# Designing a Minibinder for D,D-Heptose 1,7-Bisphosphate Phosphatase

How can a helical binder cover a surface made mostly of loops, where aromatic rings lie beside charged side chains and exposed backbone? Burying rings is generally favorable, but polar groups that lose their water need new partners. This site on D,D-heptose 1,7-bisphosphate phosphatase posed that problem for a 72-residue minibinder.

Target sequence: MDKAIFLDRDGTVVEDPGYVHKVKDFKLIDGAIDALKLLKNNFRFFIITNQSGIGRGFFTLGDFEKFNNHLISTLKKNNIKIEKTYVCPHHPDEKCDCRKPNIKFIKEAEKEFNIDLKNSWVIGDLPCDIEMGKNTGCRTIYVLTGHGEKHKKDLNNIKPDFVAENIYEAAKIIIEQ

Starting binder: VNIANPENMSESELRRAIAETLRALRAAREKLEAADDDDEDAEELEEIIDALQDAAIRLHVELDDRGYGDYR

Here is the predicted structure of the unmutated complex.
């Protein structure tokens, strides 16, 4: 069974200016490419992202796909493969079954790609990322980029295995384990 | 919708402006779907949609910054 990194997108891999959906606003977080290069020989990469901007009507699924395809293409040019992107497009009030911290997408990835969750990681900048990881037996790293610093107090009883300044520092921690 | 200073709007004004902006955005998207790909109006509609998306987000981000957000 293969090991995985389940990546939050906005605030973890790409800069999050708020509901980012236009290619002209695309910017990688500093060190994201280097972080993923450190990990790619030992882990398969997945993106799990809440995109309530779609359900709120701010942008369309097509807008999301254009932006996300640009990210995937940029990573591919750097020899980094994202196996699959999982998207929750719902308004938070819809009470769907896929919005993080729901575990649906991790369980789908586990089944489709035969993933060893116990030796896999979740990296994200919000408490919902950590909760999703804890509820699936993944190891967890909370990053302080994006919304991470602001919402660190909202972790409460949800204790990430590690806190890292950014995804690059997260990758260094993972490699040392 | 002219969103010069969302930070100066009340919560009720922000919510009303968001609703109005989203209604305009839906209407513009429907017109774009009905237009031919090479229609001169299609490019103009795309510019309008782009501006309305920015306006809706700016208004919502202001609500979110005040603690009315939905990070939950």
């Amino acid at each position: 069974m293969d090991k995985a990194i389940f990546l939050d997108r906005d605030g973890t891999v790409v800069e999050d200016p708020g509901y980012v959906h236009k290619v002209k606003d695309f910017k990688l977080i500093d060190g994201a490419i280097d972080a993923l290069k450190l990990l790619k020989n030992n882990f398969r990469f997945f993106i799990i992202t809440n995109q309530s901007g779609i359900g709120r009507g701010f942008f369309t699924l097509g807008d999301f796909e254009k932006f996300n395809n640009h990210l995937i293409s940029t990573l591919k040019k750097n020899n980094i493969k994202i196996e699959k992107t999982y998207v929750c497009p719902h308004h938070p009030d819809e009470k769907c079954d896929c919005r993080k911290p729901n575990i649906k997408f991790i369980k789908e990835a586990e089944k489709e790609f035969n993933i060893d969750l116990k030796n896999s990681w979740v990296i994200g900048d919000l408490p919902c990322d950590i909760e999703m990881g804890k509820n699936t037996g993944c190891r967890t790293i909370y990053v302080l980029t994006g919304h991470g610093e602001k919402h660190k107090k909202d972790l409460n009883n949800i204790k990430p295995d590690f806190v890292a300044e950014n995804i690059y520092e997260a990758a260094k921690i993972i490699i040392e384990q | 919708v002219n969103i010069a200073n969302p930070e100066n709007m009340s919560e009720s004004e922000l919510r009303r402006a968001i609703a109005e902006t989203l209604r305009a955005l839906r209407a513009a998207r429907e017109k774009l779907e009905a237009a031919d790909d090479d229609d001169e109006d299609a490019e103009e509609l795309e510019e309008i949609i782009d501006a309305l998306q920015d306006a809706a987000i700016r208004l919502h981000v202001e609500l979110d910054d005040r603690g009315y957000g939905d990070y939950r």

All structures and outcomes here are a model's predictions, plausible but never measured.

At the start, binder helix 1 placed L22 and R29 against target G57 and F58. Binder helix 2 ran from D50 and D54, both paired with target K22, past target H21 and D63 to the rings of target F58 and Y19. Each candidate was built from the best design so far, called the reference, and compared with it.

## 1. V61->L

When V61->L was put into the binder, predicted affinity rose. On helix 2, valine had touched only target Y19, whereas leucine also reached G18. Glycine leaves its backbone accessible, so the longer side chain probably covered this loop better. Binder R72 also gained a hydrogen bond to the backbone of target D10. This candidate became the reference.

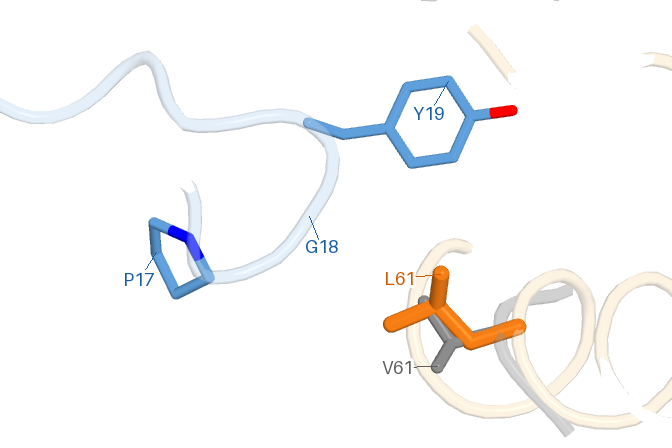
V61->L, with the old side chain in gray, the new one in orange, and target P17, G18 and Y19 in blue. Throughout, dashed lines are the polar contacts of just the one model drawn; some don't hold up in repeat predictions, and the text doesn't count them.

## 2. L22->M, Q53->V, I57->T

With L22->M, Q53->V and I57->T, affinity was predicted to decrease sharply. Binder M22 and T57 kept their predecessors' partners, although threonine brought a hydroxyl to target Y19 and F58. On helix 2, binder Q53 had hydrogen-bonded to target H21 and D63, while valine merely leaned on F58. Losing those bonds plausibly hurt, but no mutation was isolated, and none was kept.

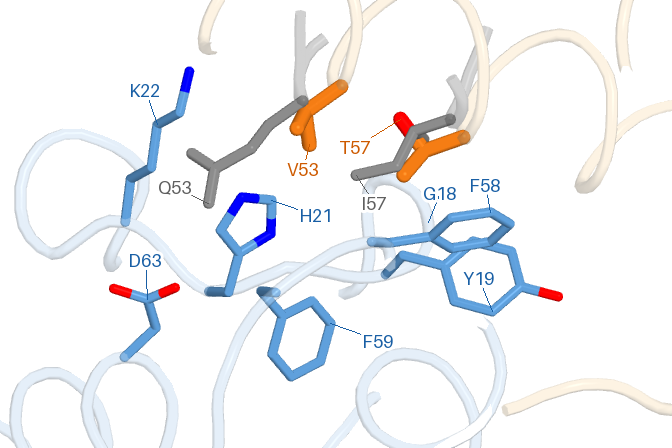
Q53->V and I57->T near target Y19, H21, F58 and D63.

## 3. R29->Y, Q53->L, L61->T

Note that R29->Y, Q53->L and L61->T were expected to weaken the complex greatly. Binder R29 had hydrogen-bonded to the backbone of target G57 and F58, but tyrosine found no lasting partner. Binder L53 traded the bonds to target H21 and D63 for contact with F58, and binder T61 lost target Y19. With losses on both helices, blame could not be assigned, and the reference stood.

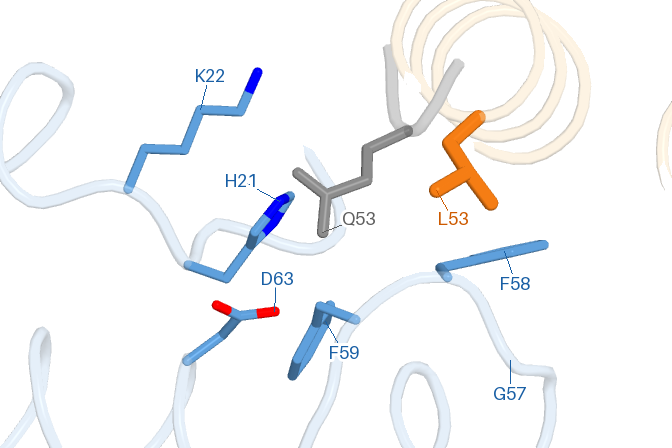
Q53->L among target H21, K22, F58 and D63.

## 4. L22->F

Next came L22->F, which gave a far looser predicted binder than the reference. Like leucine, the ring lay against target G57 and F58. However, binder R29 lost its hold on the target's F58 backbone and T60, and binder Q53 no longer rested against target H21. The extra bulk may have pushed these groups out of position.

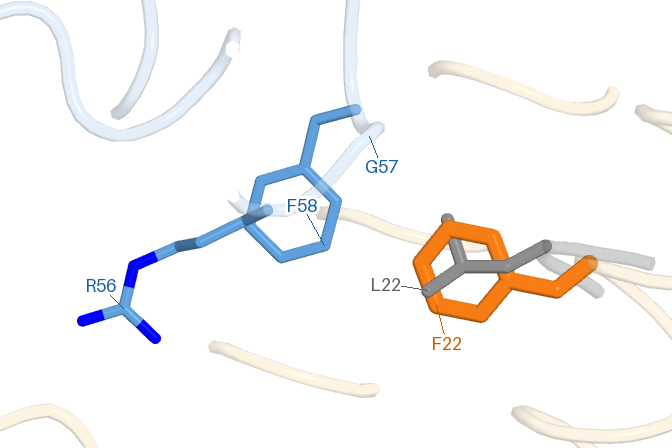
L22->F beside target R56, G57 and F58.

## 5. L22->K

Under L22->K, computed affinity went down. The lysine hydrogen-bonded to the backbone of target R56 but gave up leucine's contacts with target G57 and F58. Binder R72 also lost its bond to target D10. An exposed hydrogen bond competes with water and apparently could not repay the lost packing, so leucine stayed.

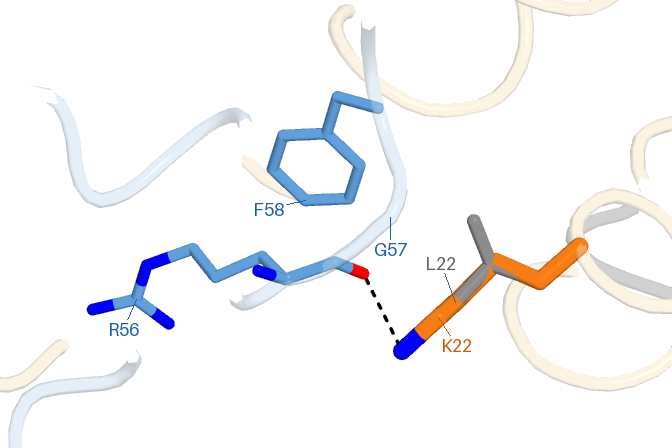
L22->K with target R56, G57 and F58.

## 6. Q53->R, D54->E, I57->V

Incorporating Q53->R, D54->E and I57->V into helix 2 greatly reduced modelled affinity. Binder R53 formed a salt bridge with target D63 but let go of H21. Binder E54, despite its unchanged charge, lost the salt bridge to target K22, while the smaller V57 still met target Y19 and F58. Geometry seemed to matter alongside charge, though the effects could not be separated.

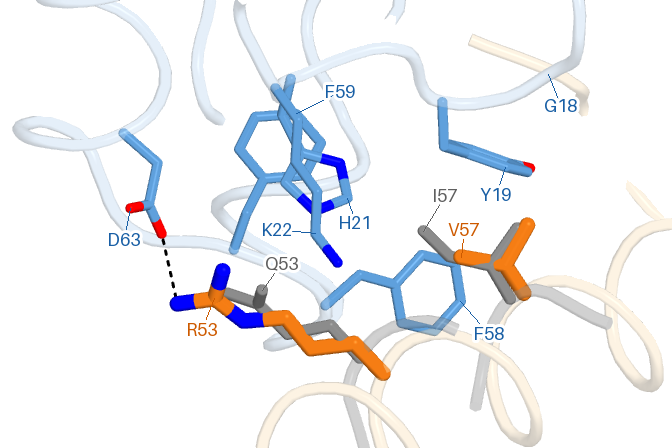
Q53->R and I57->V near target Y19, H21, K22, F58 and D63.

## 7. L22->K, D64->E, R72->K

When L22->K, D64->E and R72->K went in together, predicted affinity roughly held. Binder K22 again swapped packing for a bond to the target's R56 backbone. On helix 2, D64 had only grazed target Y19, whereas the longer glutamate lay against it and formed a hydrogen bond. At the binder's terminus, lysine lost arginine's salt bridges to target D8, D16 and D125.

Since L22->K alone had been harmful, the other mutations together appeared to offset it. The reference was unchanged.

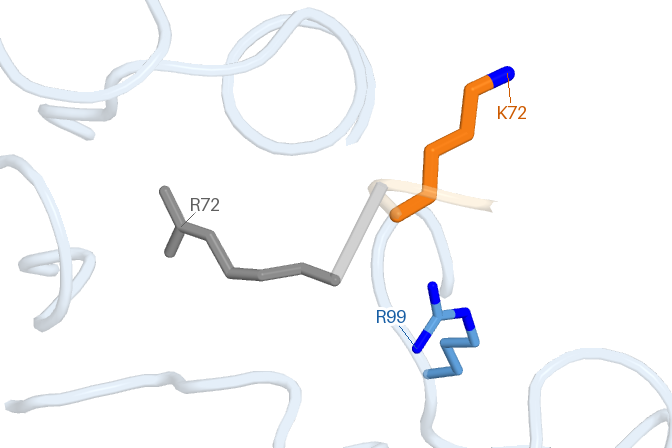
R72->K near target R99, with the old binder laid onto the new pose.

## 8. I57->F

In the case of I57->F, affinity was expected to fall steeply. Isoleucine had spanned target Y19 and F58 from helix 2. Phenylalanine left F58 and met target P17, G18 and Y19, while binder L61 lost Y19. The ring probably did not fit where isoleucine had sat and crowded its neighbor instead.

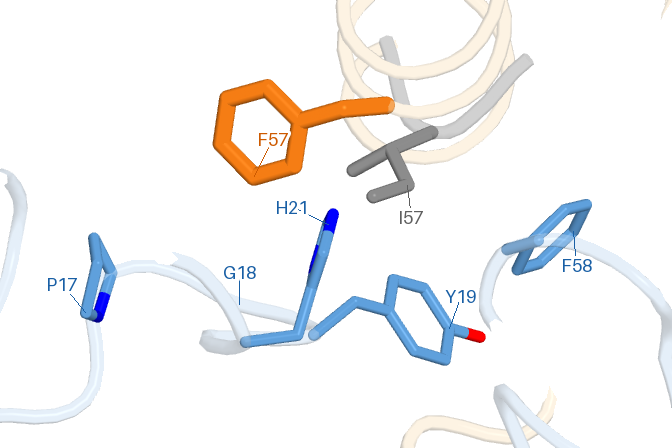
I57->F among target P17, G18, Y19, H21 and F58.

## 9. Q53->H

Q53->H was predicted to weaken the complex severely. Histidine preserved the hydrogen bond to target H21 but not the one to D63, and binder D50 lost its backbone bond to target K22. Glutamine's flexible amide can donate and accept hydrogen bonds at once, and this lone mutation suggested that reaching both partners mattered.

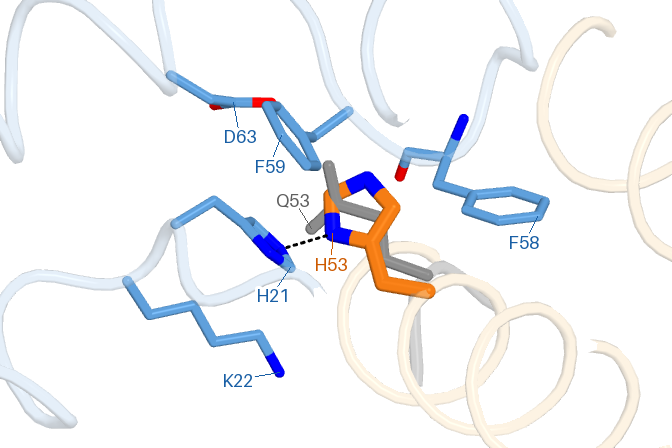
Q53->H beside target H21, K22 and D63.

## 10. R29->W, D64->E, D70->R

The next candidate carried R29->W, D64->E and D70->R, and it was a tighter predicted binder than the reference. On helix 1, tryptophan gave up arginine's bonds to the target backbone and laid its broad ring against target F59 and T60. Binder E64 again engaged target Y19. In the binder's tail, R70 abandoned aspartate's contacts with target R56 and P92.

Target F58 also gained contact with binder L25 and a hydrogen bond from binder Q53 to its backbone. Better coverage of the aromatic patch may explain the gain, though no single mutation could be credited. All three entered the new reference.

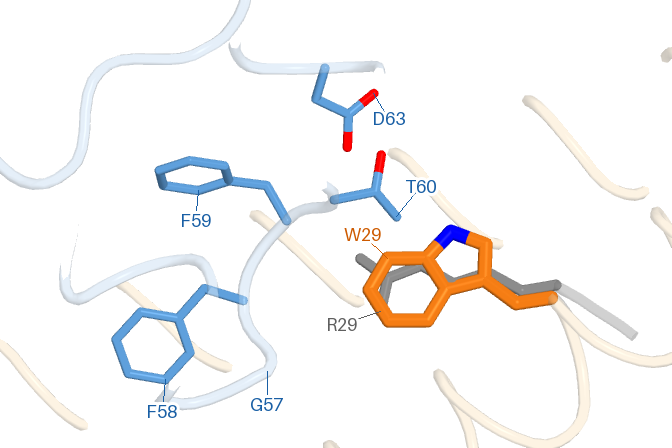
R29->W near target G57, F58, F59, T60 and D63.

## 11. H60->Q

Under H60->Q, modelled affinity held about steady. From helix 2, glutamine still covered target Y19 and F58 but lacked histidine's hydrogen bond to Y19. That bond was perhaps dispensable, or was balanced by gains elsewhere, such as binder L61 touching target G18. Histidine was retained.

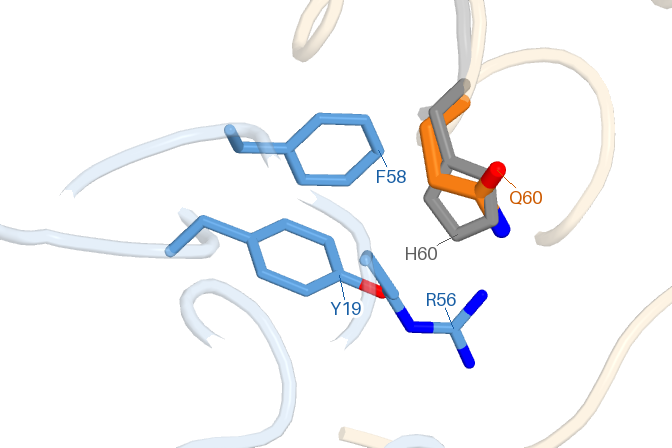
H60->Q beside target Y19, R56 and F58.

## 12. A56->E

Incorporating A56->E cut predicted affinity drastically. Both side chains touched target F58 from helix 2, so the contacts alone did not explain the drop. A likely cause was the cost of pressing a larger, charged group against a nonpolar ring.

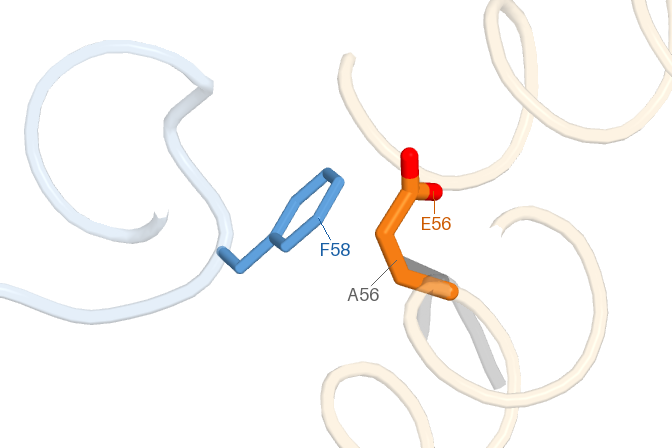
A56->E next to target F58.

## 13. S10->T, E43->A, H60->Q

When the binder received S10->T, E43->A and H60->Q, computed affinity stayed about level. Neither loop position 10 nor helix 2 position 43 engaged the target, before or after. Binder Q60 behaved as it had alone, keeping its packing without the hydrogen bond. Nothing was carried forward.

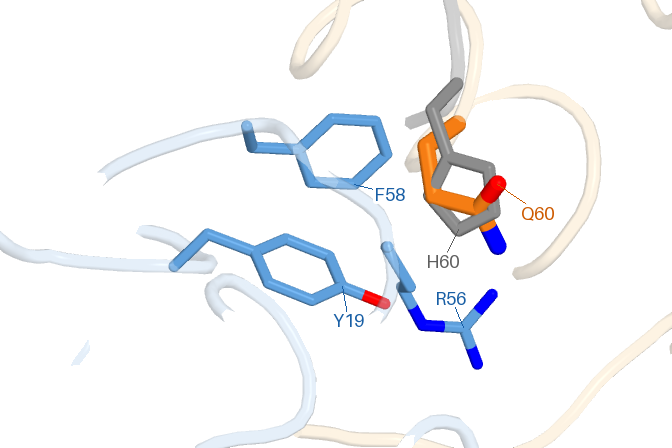
H60->Q with target Y19, R56 and F58.

## 14. A17->F

With A17->F, affinity was predicted to stay essentially put. Neither residue at this helix 1 position made lasting contact with the target, so the ring presumably had nothing to cover. New contacts from binder Y71 to target H147 and H151 brought no evident benefit, and alanine remained.

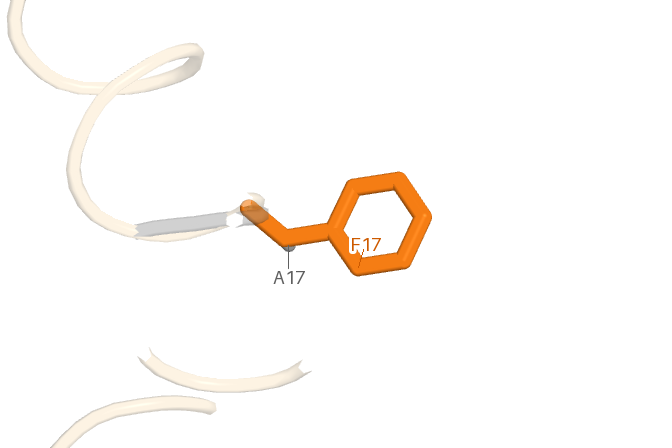
A17->F, with no target residue close enough to be drawn.

## 15. L22->A, L25->W, R72->K

Together, L22->A, L25->W and R72->K were expected to weaken the complex profoundly. The model could not place this binder reliably, so its new contacts were unknown. Binder L22 and L25 had both met target F58 from helix 1, whereas binder R72 had only brushed target R99. Shrinking one leucine while enlarging the other may have spoiled the fit, but that remained conjecture.

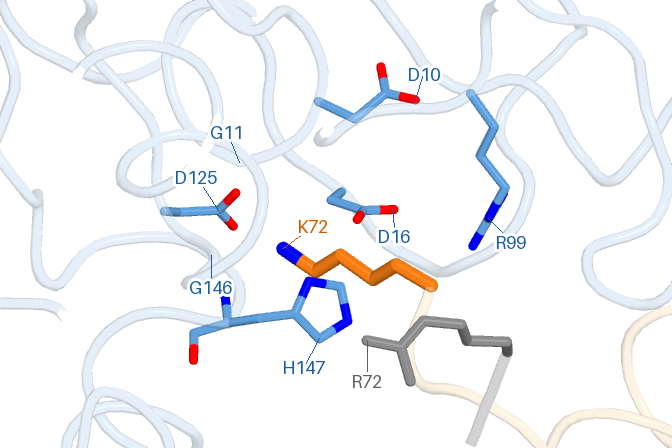
R72->K near target D10, D16, R99 and D125, with the variant laid onto the earlier design's pose.

## 16. E33->A

Here the mutation was E33->A, and the candidate was predicted to bind about as tightly as the reference. Neither side chain at this helix 1 position had a stable target partner, which probably explained why removing the charge mattered little. The mutation was not adopted.

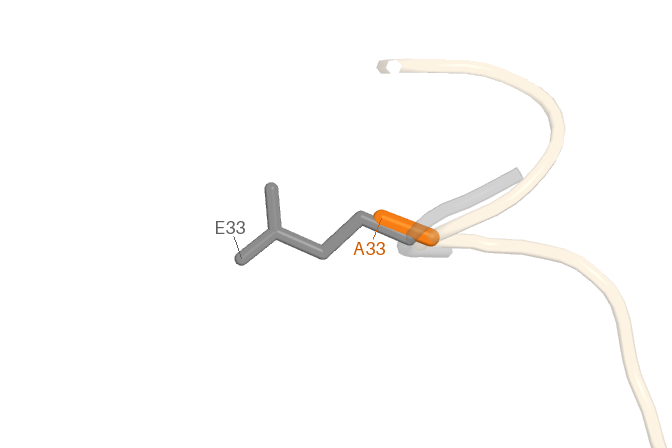
E33->A, with no target residue near enough to show.

## The resulting design

The best design overall was candidate 10, which carried R29->W, V61->L, D64->E and D70->R. Its interface was modelled with confidence, and it was predicted to bind better than the starting binder.

Final binder: VNIANPENMSESELRRAIAETLRALRAAWEKLEAADDDDEDAEELEEIIDALQDAAIRLHLELEDRGYGRYR

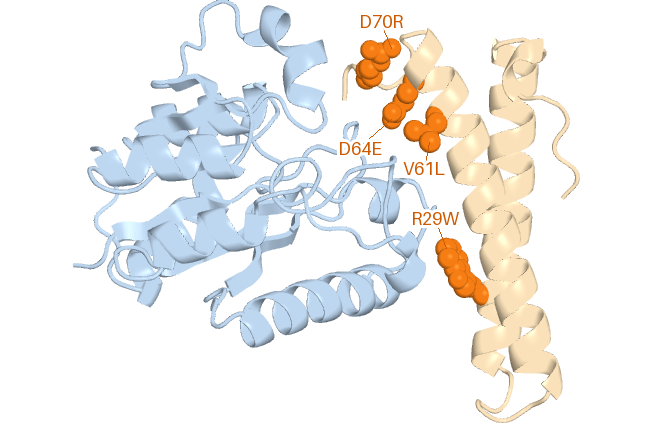
The final complex, with the target in pale blue, the binder in pale orange and side chains that differ from the start as orange spheres.

## What this target wants

The predictions favored closely fitted nonpolar side chains around target Y19 and F58: leucine at binder positions 22, 25 and 61, a small alanine at 56, and an isoleucine spanning both rings at 57. Binder position 60 accepted histidine or glutamine. Tryptophan at 29, against target F59 and T60, and glutamate at 64, reaching target Y19, were favored as a set with R70.

At the polar edge, the predictions favored binder Q53 linking target H21 and D63, and every candidate that replaced it fared far worse. The best design also kept binder D50 and D54 paired with target K22.

Mutations away from the interface offered no clear predicted gain. The changes to avoid were phenylalanine at binder position 22 or 57, lysine on its own at 22, glutamate at 56, and any residue at 53 unable to reach both polar partners.